Side-chain swaps in a nanobody directed at an HNH endonuclease motif protein

The target, an HNH endonuclease signature motif containing protein from Alphaproteobacteria, or possibly one domain of it, has the sequence: MAKLTYAQVSEVLKLAPETGRLFWRKRPTHLCKDEHQAKVWNSLYAGKEALYSINSAGYRTGCIFRSQQLAHRVVWLLHSGEWPTHNIDHINGIRTDNRIANLRAVTKAENLRNRALSSKNTSGVMGVHWSAKDERWIAAIIHDGRYIHLGSFVAFDDAVAARKGGEREYGFHPNHGRPA

The starting binder is a nanobody of 126 residues: QVQLQESGGGLVQAGGSLTLSCAVSGLISSINSMGWFRQAPGKEREFVAAIVVKTGLTYYTDSVKGRFTISRDNAKNTVFLQMNSLKPEDTAVYYCAARTGPRGLNVRTGYNFNYWGQGTQVTVSS

Structure prediction before any mutation:
Amino acid sequence: MAKLTYAQVSEVLKLAPETGRLFWRKRPTHLCKDEHQAKVWNSLYAGKEALYSINSAGYRTGCIFRSQQLAHRVVWLLHSGEWPTHNIDHINGIRTDNRIANLRAVTKAENLRNRALSSKNTSGVMGVHWSAKDERWIAAIIHDGRYIHLGSFVAFDDAVAARKGGEREYGFHPNHGRPA
Amino acid sequence: QVQLQESGGGLVQAGGSLTLSCAVSGLISSINSMGWFRQAPGKEREFVAAIVVKTGLTYYTDSVKGRFTISRDNAKNTVFLQMNSLKPEDTAVYYCAARTGPRGLNVRTGYNFNYWGQGTQVTVSS
């Protein structure tokens, strides 16, 4: 089988959007060898979590119809209706956290820039960092030597928006005129 | 290239219902998600509901789950927000928004939406 389609995957998997977890649907008989195999498969797997193994790179993975898949790519497919055309970044750096809010598409150039910036900052966005203690994104800016707390957010993109608002208010350029 | 027009706002008693509509025109095929956001006086604009065009997945802020329903009429290029069991804290200007292009998956943030309507006032009296 070449490439699995949205229709094929959505027939056998359900996305829980709030958690980013994937669950096996009850599988219809036509997708199994026969009625007996369907009953056995459904008894064992229907309603259970799928693609929960963790590979050596730290990503969730598993097989769909004998095709190895990364869970975050399947989450993208089931959410958007299309396979991702770019690499997917885990915004908080936690490769098993496949909540929709934690996934974004990145270009090759953006990936390289983020790795160069991330030695001290897991988000890859200046002035936005994950607080593991608070389980929230913190947006902040330094203006005239003073730390200014812009907010604490559940959603990464809200923290980025707050940081960008702070940049406009205080006249800050993201790179301070320095090369990226 | 995408234009959004909200309608259906107004004054309603607590416990009542309203249906907001958002008529979509222009380059409709480029839209991958539609959403509703609201802004109460003196507060930041906040997420209310979203629908993903291709998959039909819907998302809601916790305070409206079970009371509000987002839906889309493919034939008429209209997005709806059915608001039931309205509360005074639902009072706000409601904005329709559309997302095009390859942005992040998070439909709960206005950052990922690049087209906005002018807003419609919803006032819920106690």
């Amino acid at each position: 089988m070449a490439k699995l389609t949205y229709a094929q995957v959505s027939e056998v998997l359900k996305l829980a959007p709030e958690t980013g977890r994937l669950f096996w649907r009850k599988r219809p008989t036509h997708l199994c060898k026969d009625e007996h195999q369907a009953k056995v498969w459904n008894s064992l797997y229907a309603g259970k979590e799928a693609l929960y193994s963790i590979n050596s790179a730290g990503y969730r993975t598993g097989c769909i119809f004998r095709s190895q898949q990364l869970a975050h790519r399947v989450v993208w497919l089931l959410h958007s209706g299309e396979w991702p055309t770019h690499n997917i970044d885990h915004i908080n750096g936690i490769r098993t956290d496949n909540r929709i809010a934690n996934l974004r598409a990145v270009t090759k150039a953006e990936n390289l820039r983020n790795r160069a910036l991330s030695s001290k900052n897991t988000s890859g966005v200046m002035g936005v960092h994950w607080s593991a203690k608070d389980e929230r994104w913190i947006a902040a800016i330094i203006h005239d030597g003073r730390y200014i707390h812009l907010g604490s957010f559940v959603a990464f993109d809200d923290a980025v928006a707050a940081r960008k608002g702070g940049e406009r208010e205080y006249g800050f350029h993201p790179n301070h005129g320095r090369p990226a | 290239q995408v234009q959004l027009q909200e309608s259906g706002g107004g004054l309603v008693q607590a416990g009542g219902s309203l249906t907001l509509s958002c008529a979509v025109s222009g380059l409709i095929s480029s839209i991958n998600s539609m959403g509703w956001f609201r802004q109460a006086p003196g507060k930041e604009r906040e997420f209310v509901a979203a629908i993903v065009v291709k998959t039909g997945l819907t998302y809601y802020t916790d305070s409206v789950k079970g009371r509000f329903t987002i839906s889309r009429d493919n034939a008429k290029n209209t997005v709806f927000l059915q608001m039931n069991s309205l509360k005074p804290e639902d009072t706000a200007v409601y904005y329709c928004a559309a997302r095009t292009g390859p942005r992040g998956l998070n439909v709960r943030t206005g950052y990922n939406f690049n087209y906005w309507g002018q807003g419609t006032q919803v006032t819920v009296s106690s």

In the starting model, the binder's CDR2 gathers around the target's helical residue H79, which meets V52, T55, L57 and Y59. From CDR3, L105 lies among the target's W76, H79, I100 and L103, while T109 and Y111 reach its D157, V160 and K164. Salt bridges join the binder's K54 to the target's E82, and the binder's K65 and R108 to the target's E18. Numbering is sequential along each chain and follows no antibody scheme. All structures and binding outcomes described here are computed, and none is measured.

The first trial, T55->D in CDR2, lowers predicted affinity relative to the starting design. The threonine rests against the target's Y6, H79 and S80 and hydrogen bonds to the backbone of H79. With aspartate, the binder cannot be placed reliably. A charge is probably harder to accommodate here than threonine's hydroxyl and methyl groups.

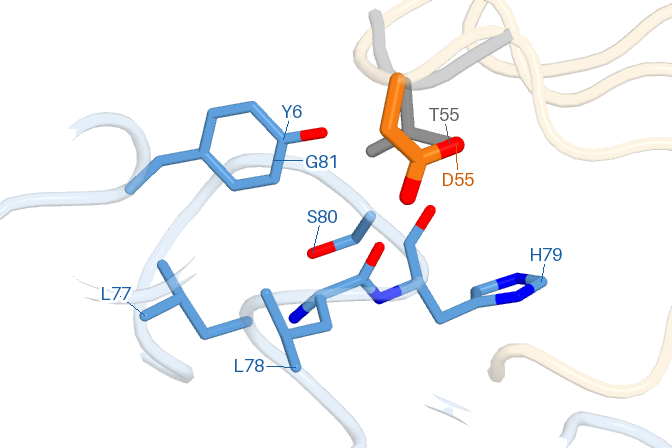
T55->D laid onto the earlier pose near the target's Y6, H79 and S80, with the old side chain gray, the new one orange and target residues blue. Each close-up shows one of several predicted models, with close polar atoms joined by dashes; some don't hold up in repeat predictions, and the text doesn't count them.

With P102->L in CDR3, predicted affinity is much higher, and the variant becomes the current lead. Proline has no lasting contact with the target, whereas leucine reaches its W76 and S80. The binder's neighbouring R103 also gains a backbone hydrogen bond with the target's A105 and a salt bridge with its E110, while the binder's Y111 leaves K164. The gain plausibly reflects both new nonpolar contact and a loop freed from proline's constraint.

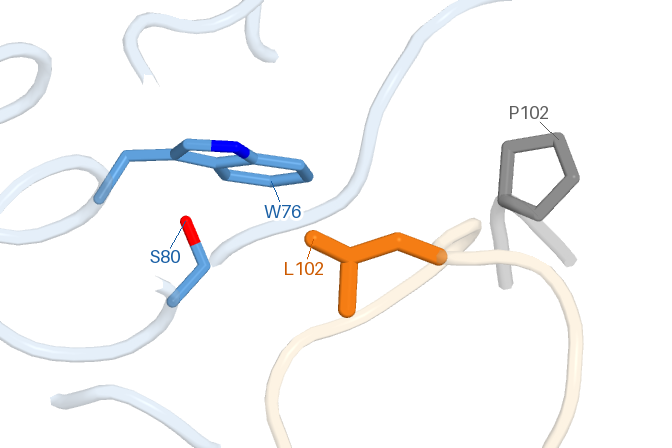
P102->L beside the target's W76 and S80.

Y59->R, in CDR2, gives much lower predicted affinity than the current lead. The tyrosine touches the target's P17, H79 and I100 and hydrogen bonds to H79, but the arginine variant has no dependable binding position. A flexible, charged chain seems a poor substitute for a ring among these residues.

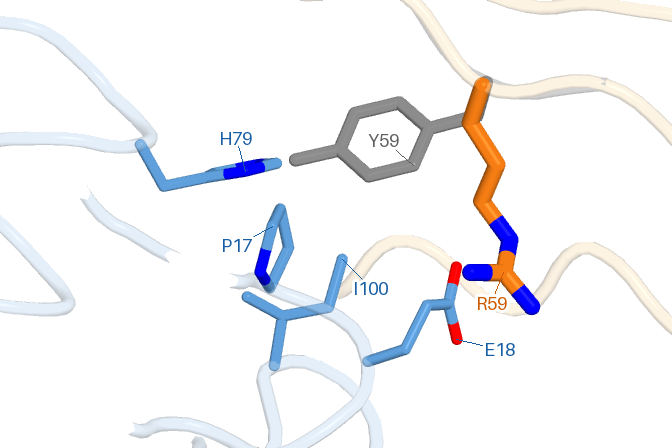
Y59->R laid onto the earlier pose, with the target's P17, E18, H79 and I100.

Predicted affinity rises with L57->F, also in CDR2, and this swap is carried forward. Leucine meets only the target's H79, while phenylalanine keeps that contact and extends to L15 and P17. Covering this nonpolar patch with a broad ring appears to outweigh the accompanying loss of a hydrogen bond between the backbone of the binder's L105 and H79.

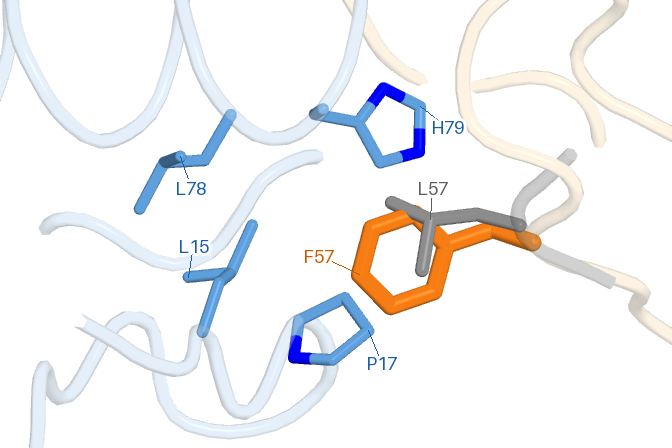
L57->F with the target's L15, P17, L78 and H79.

At the same position, F57->M lowers predicted affinity. Methionine retains the target's P17 but gives up L15 and H79, and the return of the backbone hydrogen bond from the binder's L105 does not compensate. Nonpolar character alone is apparently insufficient, since the slender chain covers less of the patch than the ring.

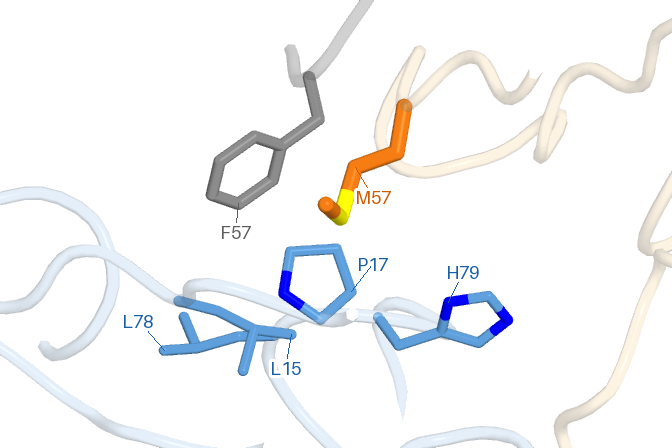
F57->M with the target's L15, P17, L78 and H79.

The CDR3 swap Y111->A leaves predicted affinity essentially unchanged, and the current lead keeps its tyrosine. Although Y111 touches the target in the starting model, neither residue does so consistently at this stage. Removing the ring therefore seems to cost the interface little.

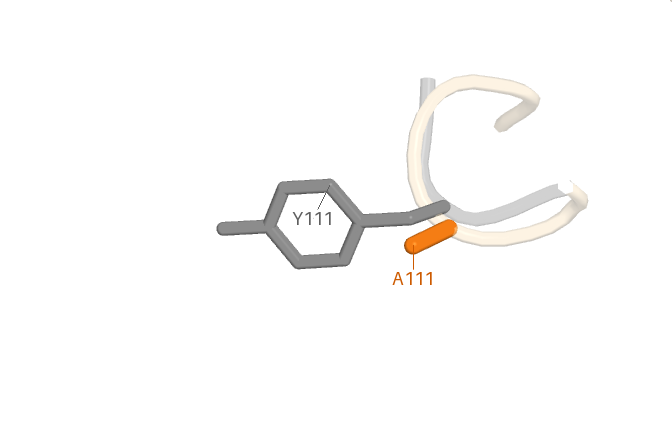
Y111->A, with no target residue close enough to be drawn.

Y59->W brings a large fall in predicted affinity. In the current lead, the tyrosine lies against the target's H79 and I100 and hydrogen bonds to H79. With tryptophan, no convincing complex emerges. Keeping an aromatic ring does not seem to be enough, perhaps because the indole is wider and lacks the hydroxyl.

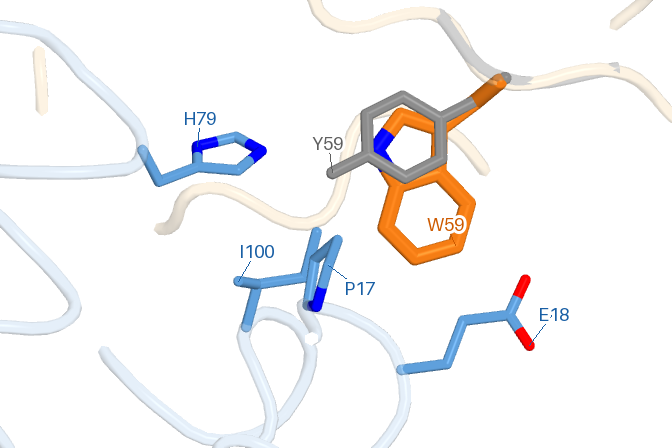
Y59->W laid onto the earlier pose, with the target's P17, E18, H79 and I100.

For F57->H, predicted affinity is much lower. The binder shifts on the target, and histidine keeps H79 and hydrogen bonds to the backbone of L78, but loses L15 and P17. The smaller, polar ring probably suits that nonpolar pair poorly, and its new hydrogen bond does not make up the difference.

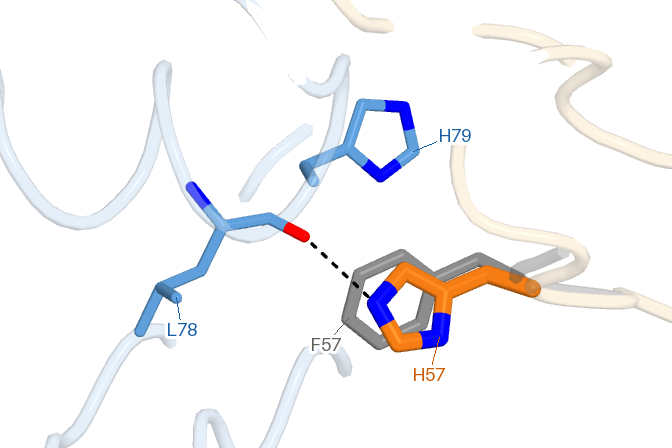
F57->H near the target's L78 and H79, with the old binder laid onto the new pose.

In CDR3, L105->F also lowers predicted affinity sharply. Leucine sits among the target's W76, H79, I100 and L103, whereas phenylalanine exchanges L103 for S80 as the binder moves. The binder's Y59 loses the target's I100, and its L102 loses W76. This suggests a recess of limited size, in which a larger side chain displaces the neighbouring contacts.

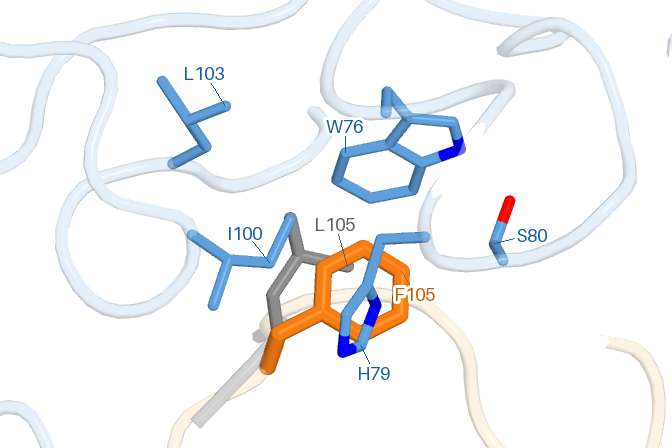
L105->F among the target's W76, H79, S80, I100 and L103, with the old binder laid onto the new pose.

F57->K yields much lower predicted affinity. The ring's contacts with the target's L15, P17 and H79 have no clear counterpart, because the model finds no trustworthy placement for this variant. Lysine would bring a charge to a patch that appears to prefer a flat hydrocarbon surface.

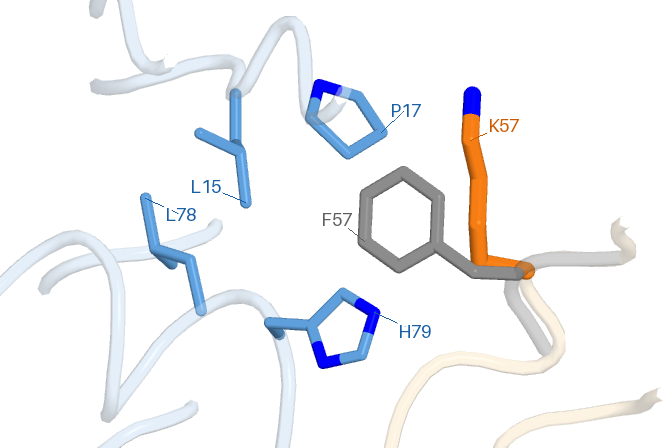
F57->K laid onto the earlier pose, with the target's L15, P17, L78 and H79.

Predicted affinity drops steeply with Y59->P, and the binding position is again uncertain. Proline can neither reproduce tyrosine's hydrogen bond to the target's H79 nor match its reach toward I100. It may also distort the binder's backbone, so the loss cannot be assigned to the missing ring alone.

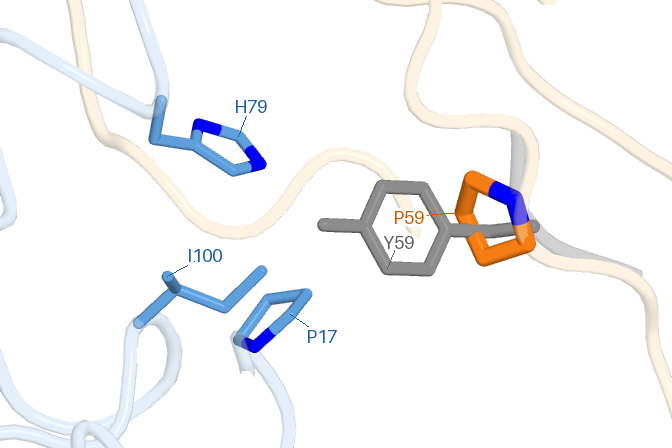
Y59->P laid onto the earlier pose, with the target's P17, H79 and I100.

The swap L105->S gives far lower predicted affinity. Serine still touches the target's W76 and I100 and forms hydrogen bonds with the backbone at I100 and L103. However, leucine's nonpolar contacts with H79 and L103 are gone, and the binder's Y59 again loses I100. Polar bonds apparently cannot repay the cost of leaving this recess underfilled.

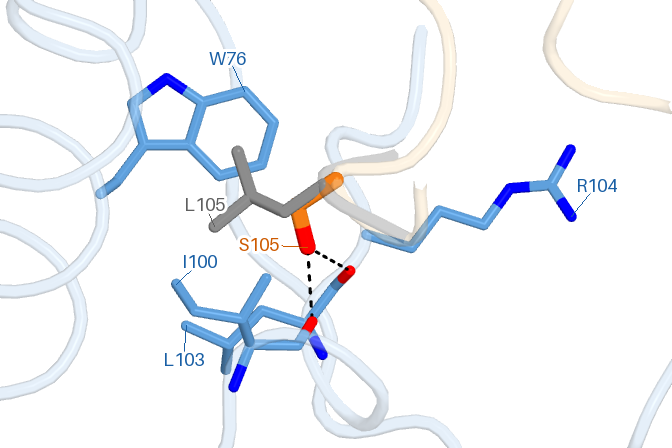
L105->S with the target's W76, I100, L103 and R104, the old binder laid onto the new pose.

Back in CDR2, K54->Y makes predicted affinity much lower. Lysine lies along the target's G81 and E82 and forms a salt bridge with E82, while the tyrosine variant has no well-defined pose. Loss of the charge pair is the simplest explanation, although the ring's bulk may contribute.

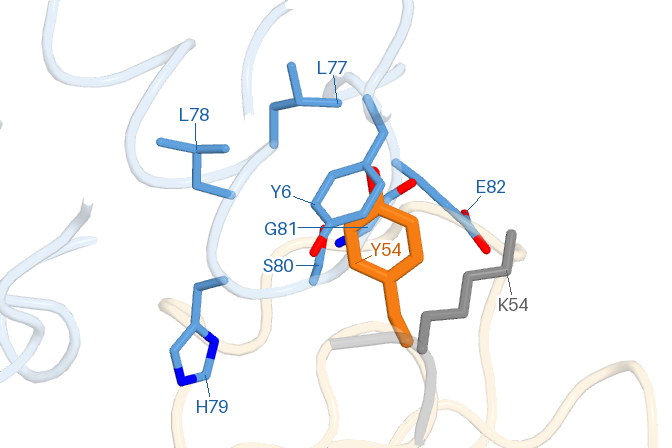
K54->Y laid onto the earlier pose, near the target's S80, G81 and E82.

With G104->F in CDR3, predicted affinity is higher, and the variant takes over as the current lead. Glycine only grazes the target's W76, L103 and R104, whereas phenylalanine settles against its I91 and R104. The ring probably uses surface that glycine leaves uncovered. The gain comes despite a potentially repulsive approach of the binder's R103 to the target's R104.

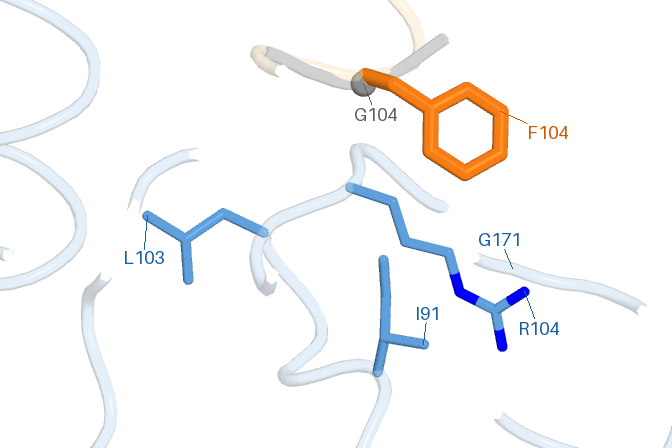
G104->F with the target's I91, L103 and R104, the old binder laid onto the new pose.

L102->G lowers predicted affinity. Leucine's contacts with the target's W76 and S80 disappear, and glycine makes no lasting ones of its own. Since glycine also lacks proline's constraint, the result suggests that leucine's side chain contributes in itself, beyond any freedom it gives the loop.

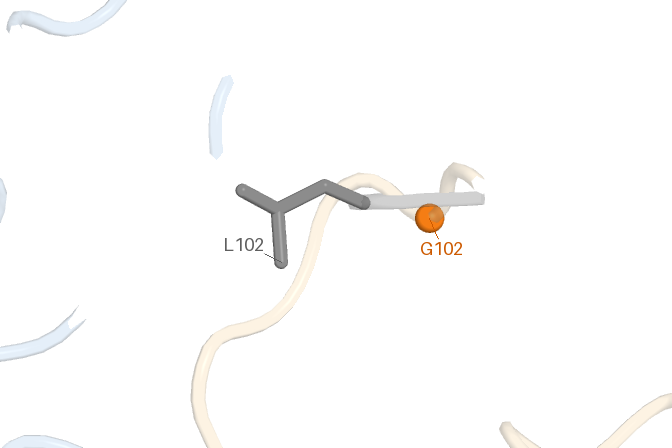
L102->G, with the old binder laid onto the new pose and no target residue close enough to be drawn.

Y59->R, now made in the lead carrying F57 and F104, gives much lower predicted affinity. This time the binder adopts a shifted pose in which arginine forms a salt bridge with the target's E18. Tyrosine's contacts with P17 and I100 and its hydrogen bond to H79 are lost, as is a hydrogen bond from the binder's R103 to the backbone of the target's A105. The new charge pair appears to be a poor exchange for tyrosine's fit.

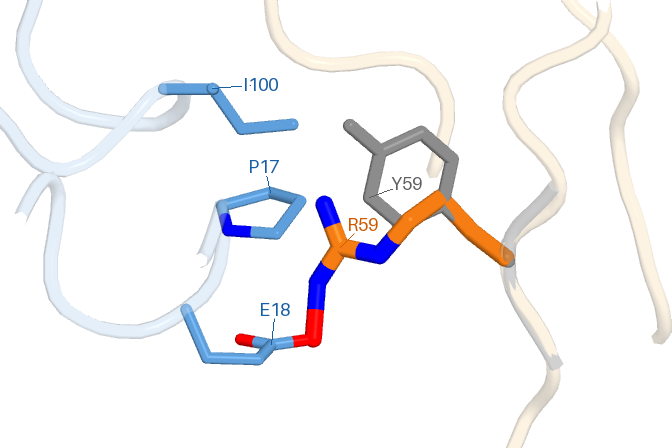
Y59->R with the target's P17, E18 and I100, the old binder laid onto the new pose.

L105->G causes a large drop in predicted affinity. Leucine contacts the target's W76, H79, I100 and L103 and shares a backbone hydrogen bond with L103, but without its side chain the complex cannot be modelled with assurance. Together with the phenylalanine and serine variants, this points to a need for a nonpolar group of about leucine's size.

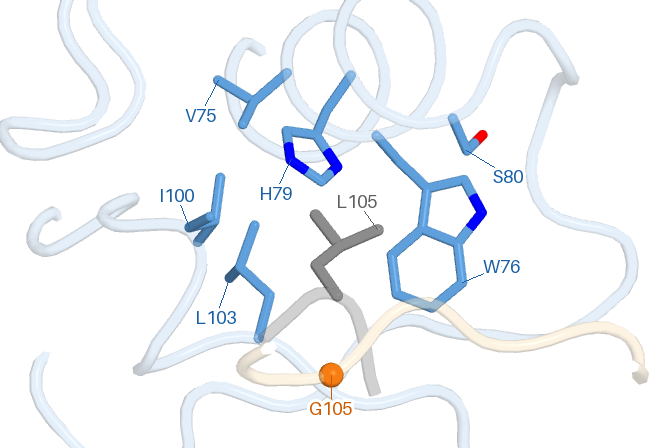
L105->G laid onto the earlier pose, among the target's W76, H79, I100 and L103.

The best design overall combines P102->L, L57->F and G104->F. Its predicted affinity is much higher than that of the starting nanobody, and its interface is modelled with confidence.

Its sequence is: QVQLQESGGGLVQAGGSLTLSCAVSGLISSINSMGWFRQAPGKEREFVAAIVVKTGFTYYTDSVKGRFTISRDNAKNTVFLQMNSLKPEDTAVYYCAARTGLRFLNVRTGYNFNYWGQGTQVTVSS

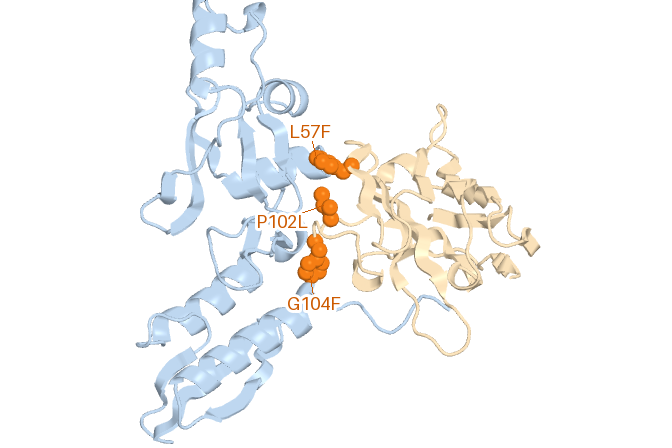
The whole final complex, with the target pale blue, the binder pale orange and the side chains that differ from the start as orange spheres.

The predictions favor a binder that surrounds the target's W76 and H79 with well-fitted, mostly nonpolar side chains. In CDR3, that means leucine at 105 to fill the recess bounded by the target's I100 and L103, leucine at 102 against W76 and S80, and phenylalanine at 104 against I91 and R104. In CDR2, they favor phenylalanine at 57 across the target's L15, P17 and H79, with tyrosine at 59 and threonine at 55 hydrogen bonding to H79. They also favor lysine at 54, paired with the target's E82. The binder's R103 and R108 form further modelled salt bridges, with E110 and E18 respectively, although no swap tests them. Position 111 appears to matter little.

The changes the predictions disfavor are a negative charge at 55, polar or slender side chains at 57, any of the tested replacements for Y59 or K54, removal of the side chain at 102, and a larger or smaller residue at 105. At positions 57, 59 and 105, new hydrogen bonds or salt bridges do not recover the predicted affinity lost with a well-fitting side chain.